Engineer: The target is the sulfur carrier protein ThiS from Nitrospiraceae: MHGRNTLAIAFLSIRMKIVVNGEHREAEEPLTVAQLLETLHLRSEQVAVEINLKILDRGEFLNWNLQDGDKVEILSFIGGGSPT

The starting nanobody, numbered sequentially, is: EVQLVESGGGLVKPGGSLRLSCAASGRTSDTYVMAWFRQAPGKEREFVSAIFSGGDILYADSVKGRFTISRDNAKNSLYLQMNSLRAEDTAVYYCAAVRRTGSGFSTEDSFYWGQGTLVTVSS

Folding the sequences together gives this model.
Amino acid sequence: MHGRNTLAIAFLSIRMKIVVNGEHREAEEPLTVAQLLETLHLRSEQVAVEINLKILDRGEFLNWNLQDGDKVEILSFIGGGSPT
Amino acid sequence: EVQLVESGGGLVKPGGSLRLSCAASGRTSDTYVMAWFRQAPGKEREFVSAIFSGGDILYADSVKGRFTISRDNAKNSLYLQMNSLRAEDTAVYYCAAVRRTGSGFSTEDSFYWGQGTLVTVSS
């Protein structure tokens, strides 16, 4: 009985595939934009985010759920180092 | 690997205009967001404008209404039209392209960078 419950729980996990700045990532649903940024060690006030070719307003980051197949582009205003 | 080469900088009087160009070469399919940054002497580098793959555009408040970013995907080129130039726009202007990243971001390796082009706005 014990092992079968473990396997059933694993099959209930929903995983999605997204693309962030051209790199494929797997994540478990639900995942908000704010949570994705936290995983990447990025602060919301330091970035702009485009999802599926539309810029997402920063006020929406906390409540925007990413979906399977989402294409995300993130521009960080921090760490843009001087070339010289 | 992507190489970025800026051009079009120079000396211009206040109220004048300049157009900067940035030619991208190499594995340009690995570039997504493209942007302009600038750095005045003795100051931190600052964001100027960006254009995303979908064509959406951002401007820093200090340049909004005066600068226009554009991109020609066929030529792998980025442009910055600068109008109504002011002394405070004097800086080295850098073309930047967001790098394809692995499982995480490095703040120091977020971009491919050009070598910069100097814009001087002076009487």

Analyst: All structures and binding changes here are computed predictions, not measurements.

Engineer: The first round pairs V33L with F52Y. Both old residues touch target Glu73 and Leu75, and Phe52 also meets Ala48, Glu50 and Ile55. What happens?

Analyst: Predicted affinity decreases sharply, and the start remains the incumbent. No reliable pose emerges. Both replacements add bulk, so crowding is plausible, but neither can be singled out.

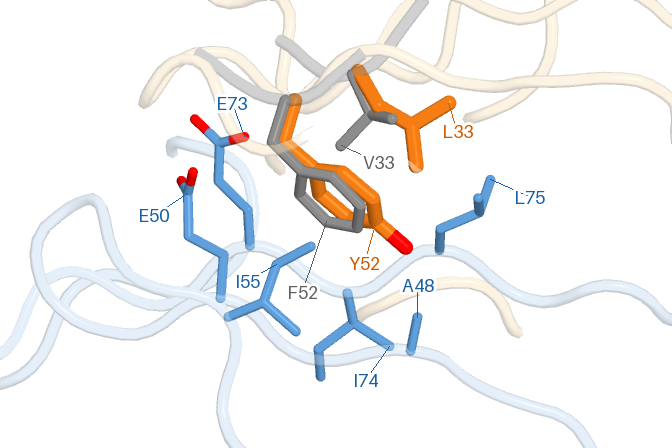
F52Y and V33L overlaid on the earlier pose near target Glu50, Glu73 and Leu75, with old side chains gray, new ones orange and target residues blue. These views use one predicted model apiece and draw its polar contacts as dashes; the text counts only contacts that most of the models share.

Engineer: What about V33R with T107H? Val33 rests against target Glu73 and Leu75, while Thr107 grazes Gly79 and Gly80.

Analyst: The variant ranks far lower and cannot be placed with confidence. Arginine might be too long here, despite the nearby negative charge.

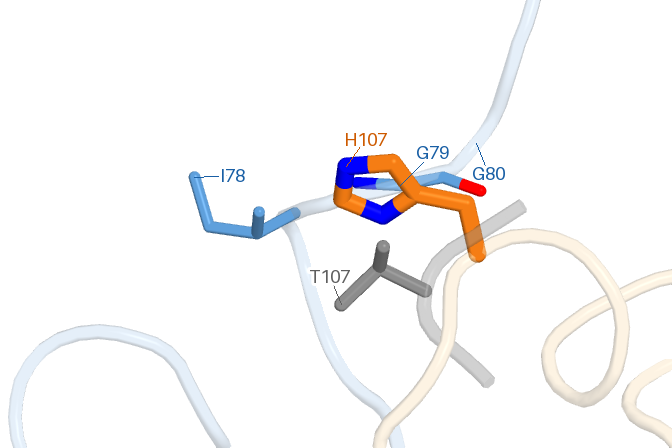
T107H overlaid on the earlier pose beside target Ile78, Gly79 and Gly80.

Engineer: And L58F alone, where leucine touches target Ile55?

Analyst: It ranks lower, so the incumbent stays. The pose is uncertain, leaving no contacts to explain why.

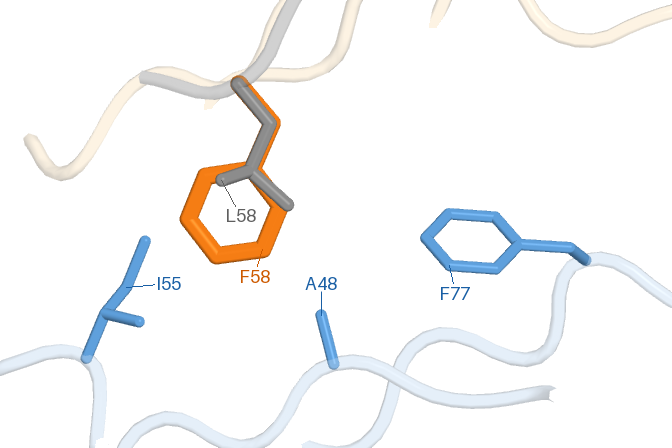
L58F overlaid on the earlier pose near target Ala48, Ile55 and Phe77.

Engineer: Now L58F comes with R100G and T107K. Arg100 touches target Gly22 and Glu23, hydrogen-bonding to the Gly22 backbone.

Analyst: Predicted affinity increases, and all three are carried forward. Phe58 contacts target Ala48, Ile55 and Phe77, and Lys107 meets Gly79. Gly100 makes little contact, but binder Gly102 gains a backbone hydrogen bond to target Glu23. Since L58F alone ranks lower, the gain depends on its companions, perhaps through a rearranged CDR3 loop.

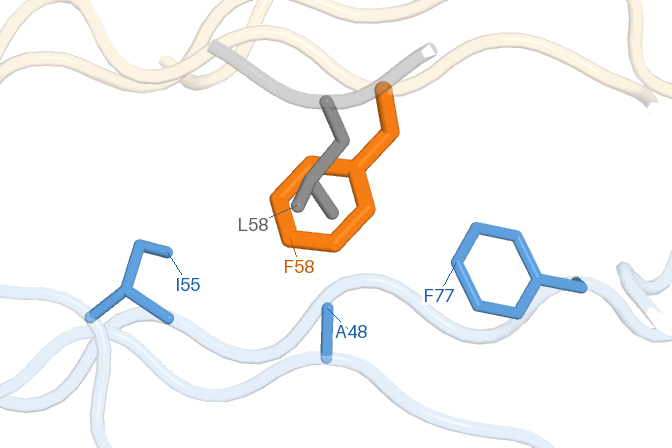
L58F with target Ala48, Ile55 and Phe77.

Engineer: How about V33Y, V98Y and F105M? On the target, Val33 touches Glu73 and Leu75, Val98 touches Asn21, and Phe105 meets Leu40, Leu42 and Ile74.

Analyst: The modelled interface deteriorates. The pose shifts, and although Tyr33 bonds to the target's Ser76 backbone and Tyr98 keeps Asn21, Met105 finds no lasting partner. The bond to target Glu23 also goes, as does binder Phe111's contact with Leu75. These losses probably outweigh the gains.

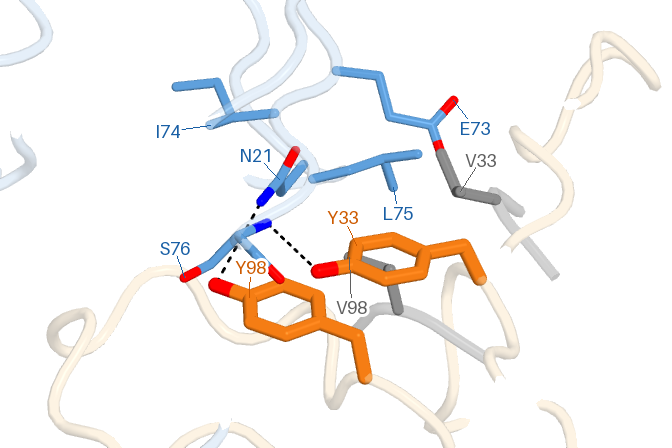
V33Y and V98Y near target Asn21, Leu75 and Ser76.

Engineer: Next are F52E and G54F. Phe52 lies across the target patch around Ile55, and Gly54's backbone bonds to target Glu50.

Analyst: The pair is predicted to destabilize the complex greatly, with no dependable pose. Glutamate could be repelled by target Glu50 and Glu73, and phenylalanine may not fit in glycine's place.

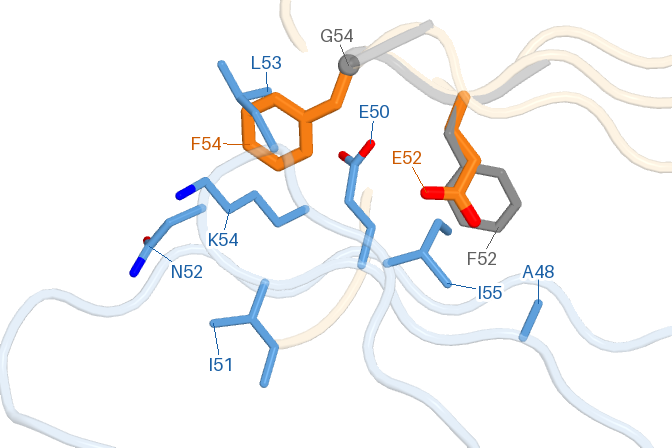
F52E and G54F overlaid on the earlier pose near target Ala48, Glu50 and Ile55.

Engineer: What of S53I with F105W? Ser53 hydrogen-bonds to target Glu73, and Phe105 touches Leu40, Leu42 and Ile74.

Analyst: The modelled interface improves greatly, giving a new incumbent. Ile53 lies against target Leu53 and Glu73, with a backbone bond to Glu50. Trp105 keeps the old contacts and adds target Asn21, while framework Arg45 and Tyr94 reach target Pro83. Burying more nonpolar surface probably helps, though the replacements share the credit.

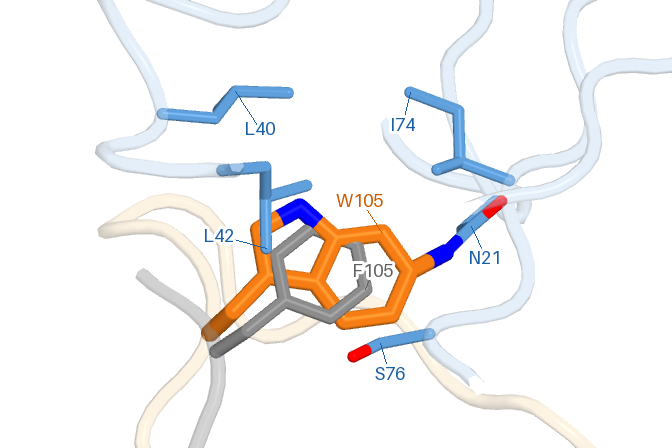
F105W among target Asn21, Leu40, Leu42 and Ile74.

Engineer: Then G102Y, in CDR3, where glycine's backbone bonds to target Glu23?

Analyst: It is predicted to stabilize the complex and joins the incumbent. Tyr102 contacts target Leu42, Ile74, Leu75 and Ser76, hydrogen-bonding to the backbones of Ile74 and Ser76. Binder Thr101 also gains target Val20 and Asn21. Tyrosine likely suits this site because it can both cover hydrophobic side chains and satisfy exposed backbone groups.

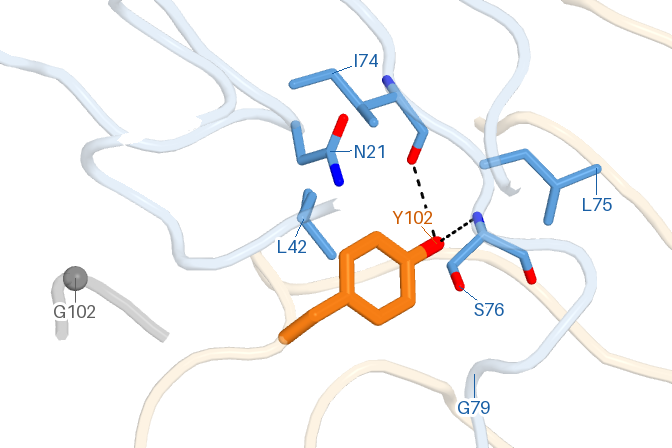
G102Y near target Leu42, Ile74 and Ser76, with the old binder overlaid on the new pose.

Engineer: Suppose F52N, Y102F and F111N come together. All three old residues touch target Leu75, and Phe111 also meets Gly80.

Analyst: Predicted affinity decreases steeply, and the binder's placement is unresolved. Losing two aromatic rings and tyrosine's hydroxyl could cost both packing and hydrogen bonding.

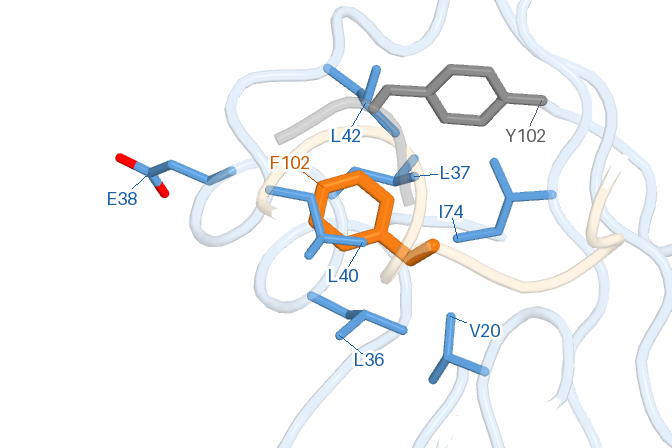
Y102F overlaid on the earlier pose near target Leu40, Leu42 and Ile74.

Engineer: How does T101L fare? Threonine touches target Val20, Asn21 and Leu40.

Analyst: It ranks lower. Leu101 moves to target Leu42 and Ile74, while binder Tyr102 loses its Leu42 contact and Ile74 bond. Gly100 also loses a backbone bond to target Asn21. Leucine seems to compete with its neighbour for one hydrophobic patch.

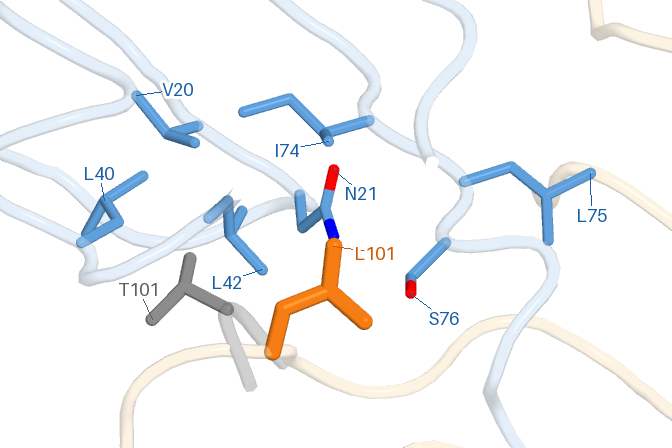
T101L with target Val20, Asn21, Leu42 and Ile74.

Engineer: And F52L alone? That CDR2 ring still contacts target Ala48, Glu50, Ile55, Glu73 and Leu75.

Analyst: Predicted affinity decreases greatly, and no trustworthy pose remains. Leucine is hydrophobic too, which suggests that the ring's broad, flat shape matters.

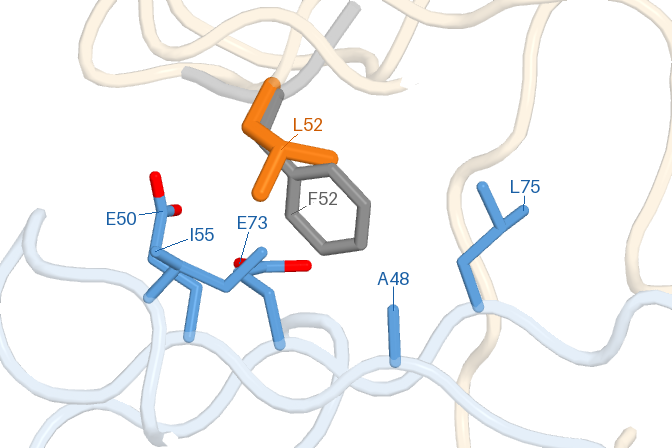
F52L among target Ala48, Glu50, Ile55, Glu73 and Leu75.

Engineer: What about G100I with E108L? Gly100 bonds through its backbone to target Asn21, and Glu108 touches target Gly81.

Analyst: This ranks far below the incumbent, without a convincing pose. A branched residue may restrict a loop shape that glycine allows, although E108L could also be responsible.

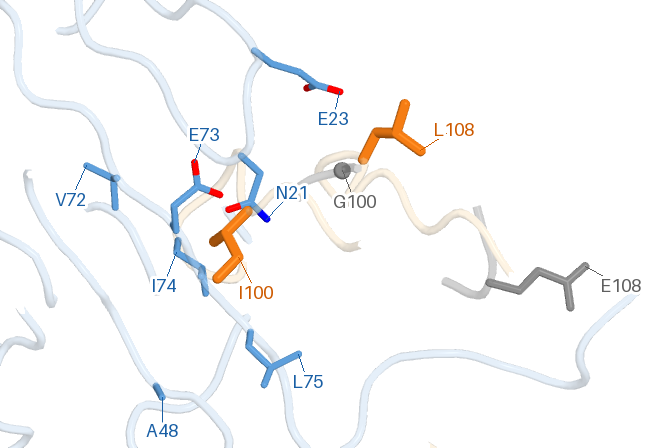
G100I and E108L overlaid on the earlier pose, with target Asn21, Glu23 and Leu75.

Engineer: Now R99Q, T101K and F111T. On the target, Arg99 brushes Asn21 and Glu23, Thr101 meets Val20, Asn21 and Leu40, and Phe111 meets Leu75 and Gly80.

Analyst: The modelled interface deteriorates severely. In a shifted pose, Gln99 and Lys101 only skim the target, Thr111 has no consistent contact, and Tyr102 loses its bonds to the target backbone. The old residues may help hold that tyrosine in place.

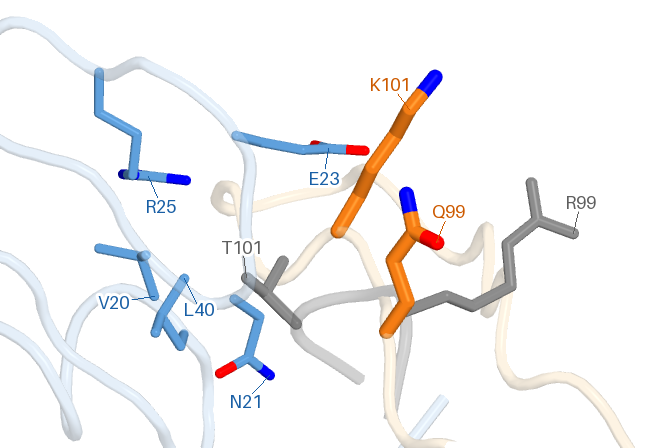
T101K and R99Q near target Val20, Asn21 and Glu23.

Engineer: And V33E, F58M and T101M? The old residues' target partners include Glu73, Phe77 and Val20, respectively.

Analyst: They are predicted to destabilize the complex strongly. The geometry is uncertain, but placing an acid beside target Glu73 and removing the Phe58 ring are both plausible costs.

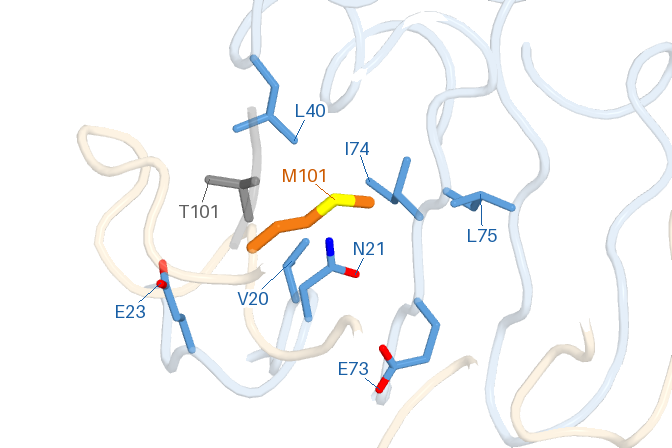
T101M overlaid on the earlier pose near target Val20, Asn21 and Leu40.

Engineer: What follows from D56E, F58A and T101G? Asp56 touches target Ile55 near the like-charged Glu50, Phe58 spans Ala48, Ile55 and Phe77, and Thr101 covers the Val20 patch.

Analyst: The design ranks far lower, with no clear binding arrangement. Alanine and glycine probably give up packing, while glutamate retains the negative charge.

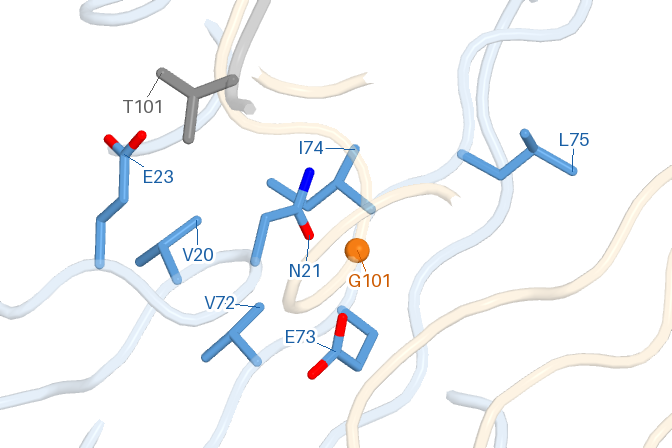
T101G overlaid on the earlier pose near target Val20, Asn21 and Glu23.

Engineer: How about D56N with Y102G? Asp56 sits by target Glu50, and Tyr102 engages target Leu42 and Ile74 through Ser76.

Analyst: Predicted affinity decreases sharply. Asn56 bonds to target Glu50 and the Leu53 backbone, but Gly102 only grazes Glu23. The pose shifts, and binder Ile53 loses its hold on Glu50 and Leu53. Removing tyrosine likely outweighs any relief of charge repulsion.

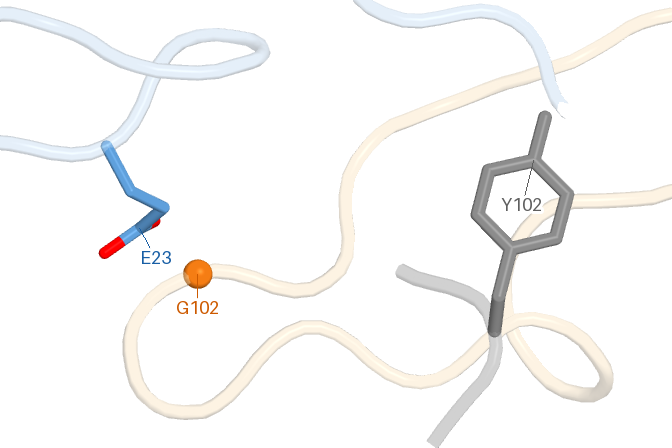
Y102G near target Glu23, with the old binder overlaid on the new pose.

Engineer: Which design ranks highest overall?

Analyst: The one carrying S53I, L58F, R100G, G102Y, F105W and T107K, which ranks far above the start with a confidently predicted interface: EVQLVESGGGLVKPGGSLRLSCAASGRTSDTYVMAWFRQAPGKEREFVSAIFIGGDIFYADSVKGRFTISRDNAKNSLYLQMNSLRAEDTAVYYCAAVRGTYSGWSKEDSFYWGQGTLVTVSS

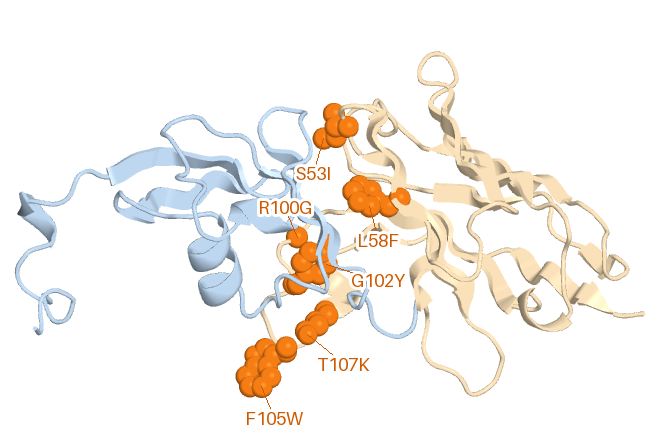
The final complex, with the target pale blue, the binder pale orange and side chains that differ from the start as orange spheres.

Engineer: What does this target want from a binder?

Analyst: The predictions favor aromatic coverage of the target surface around Ile55, Ile74 and Leu75. The clearest evidence is for binder Phe52 and Tyr102, with a small threonine at 101 that leaves the tyrosine room.

Combined replacements suggest, less firmly, compact Val33, hydrophobic Ile53, aromatic Phe58 and Phe111, and glycines at 54 and 100 making backbone bonds. Trp105 accompanies a large predicted gain but is not among the final model's main contacts. Framework Arg45, Phe47 and Tyr94 extend the interface along the target's C-terminal stretch.

The predictions argue against replacing Phe52, stripping Tyr102 or enlarging Thr101, and more tentatively against bulk or charge at binder position 33.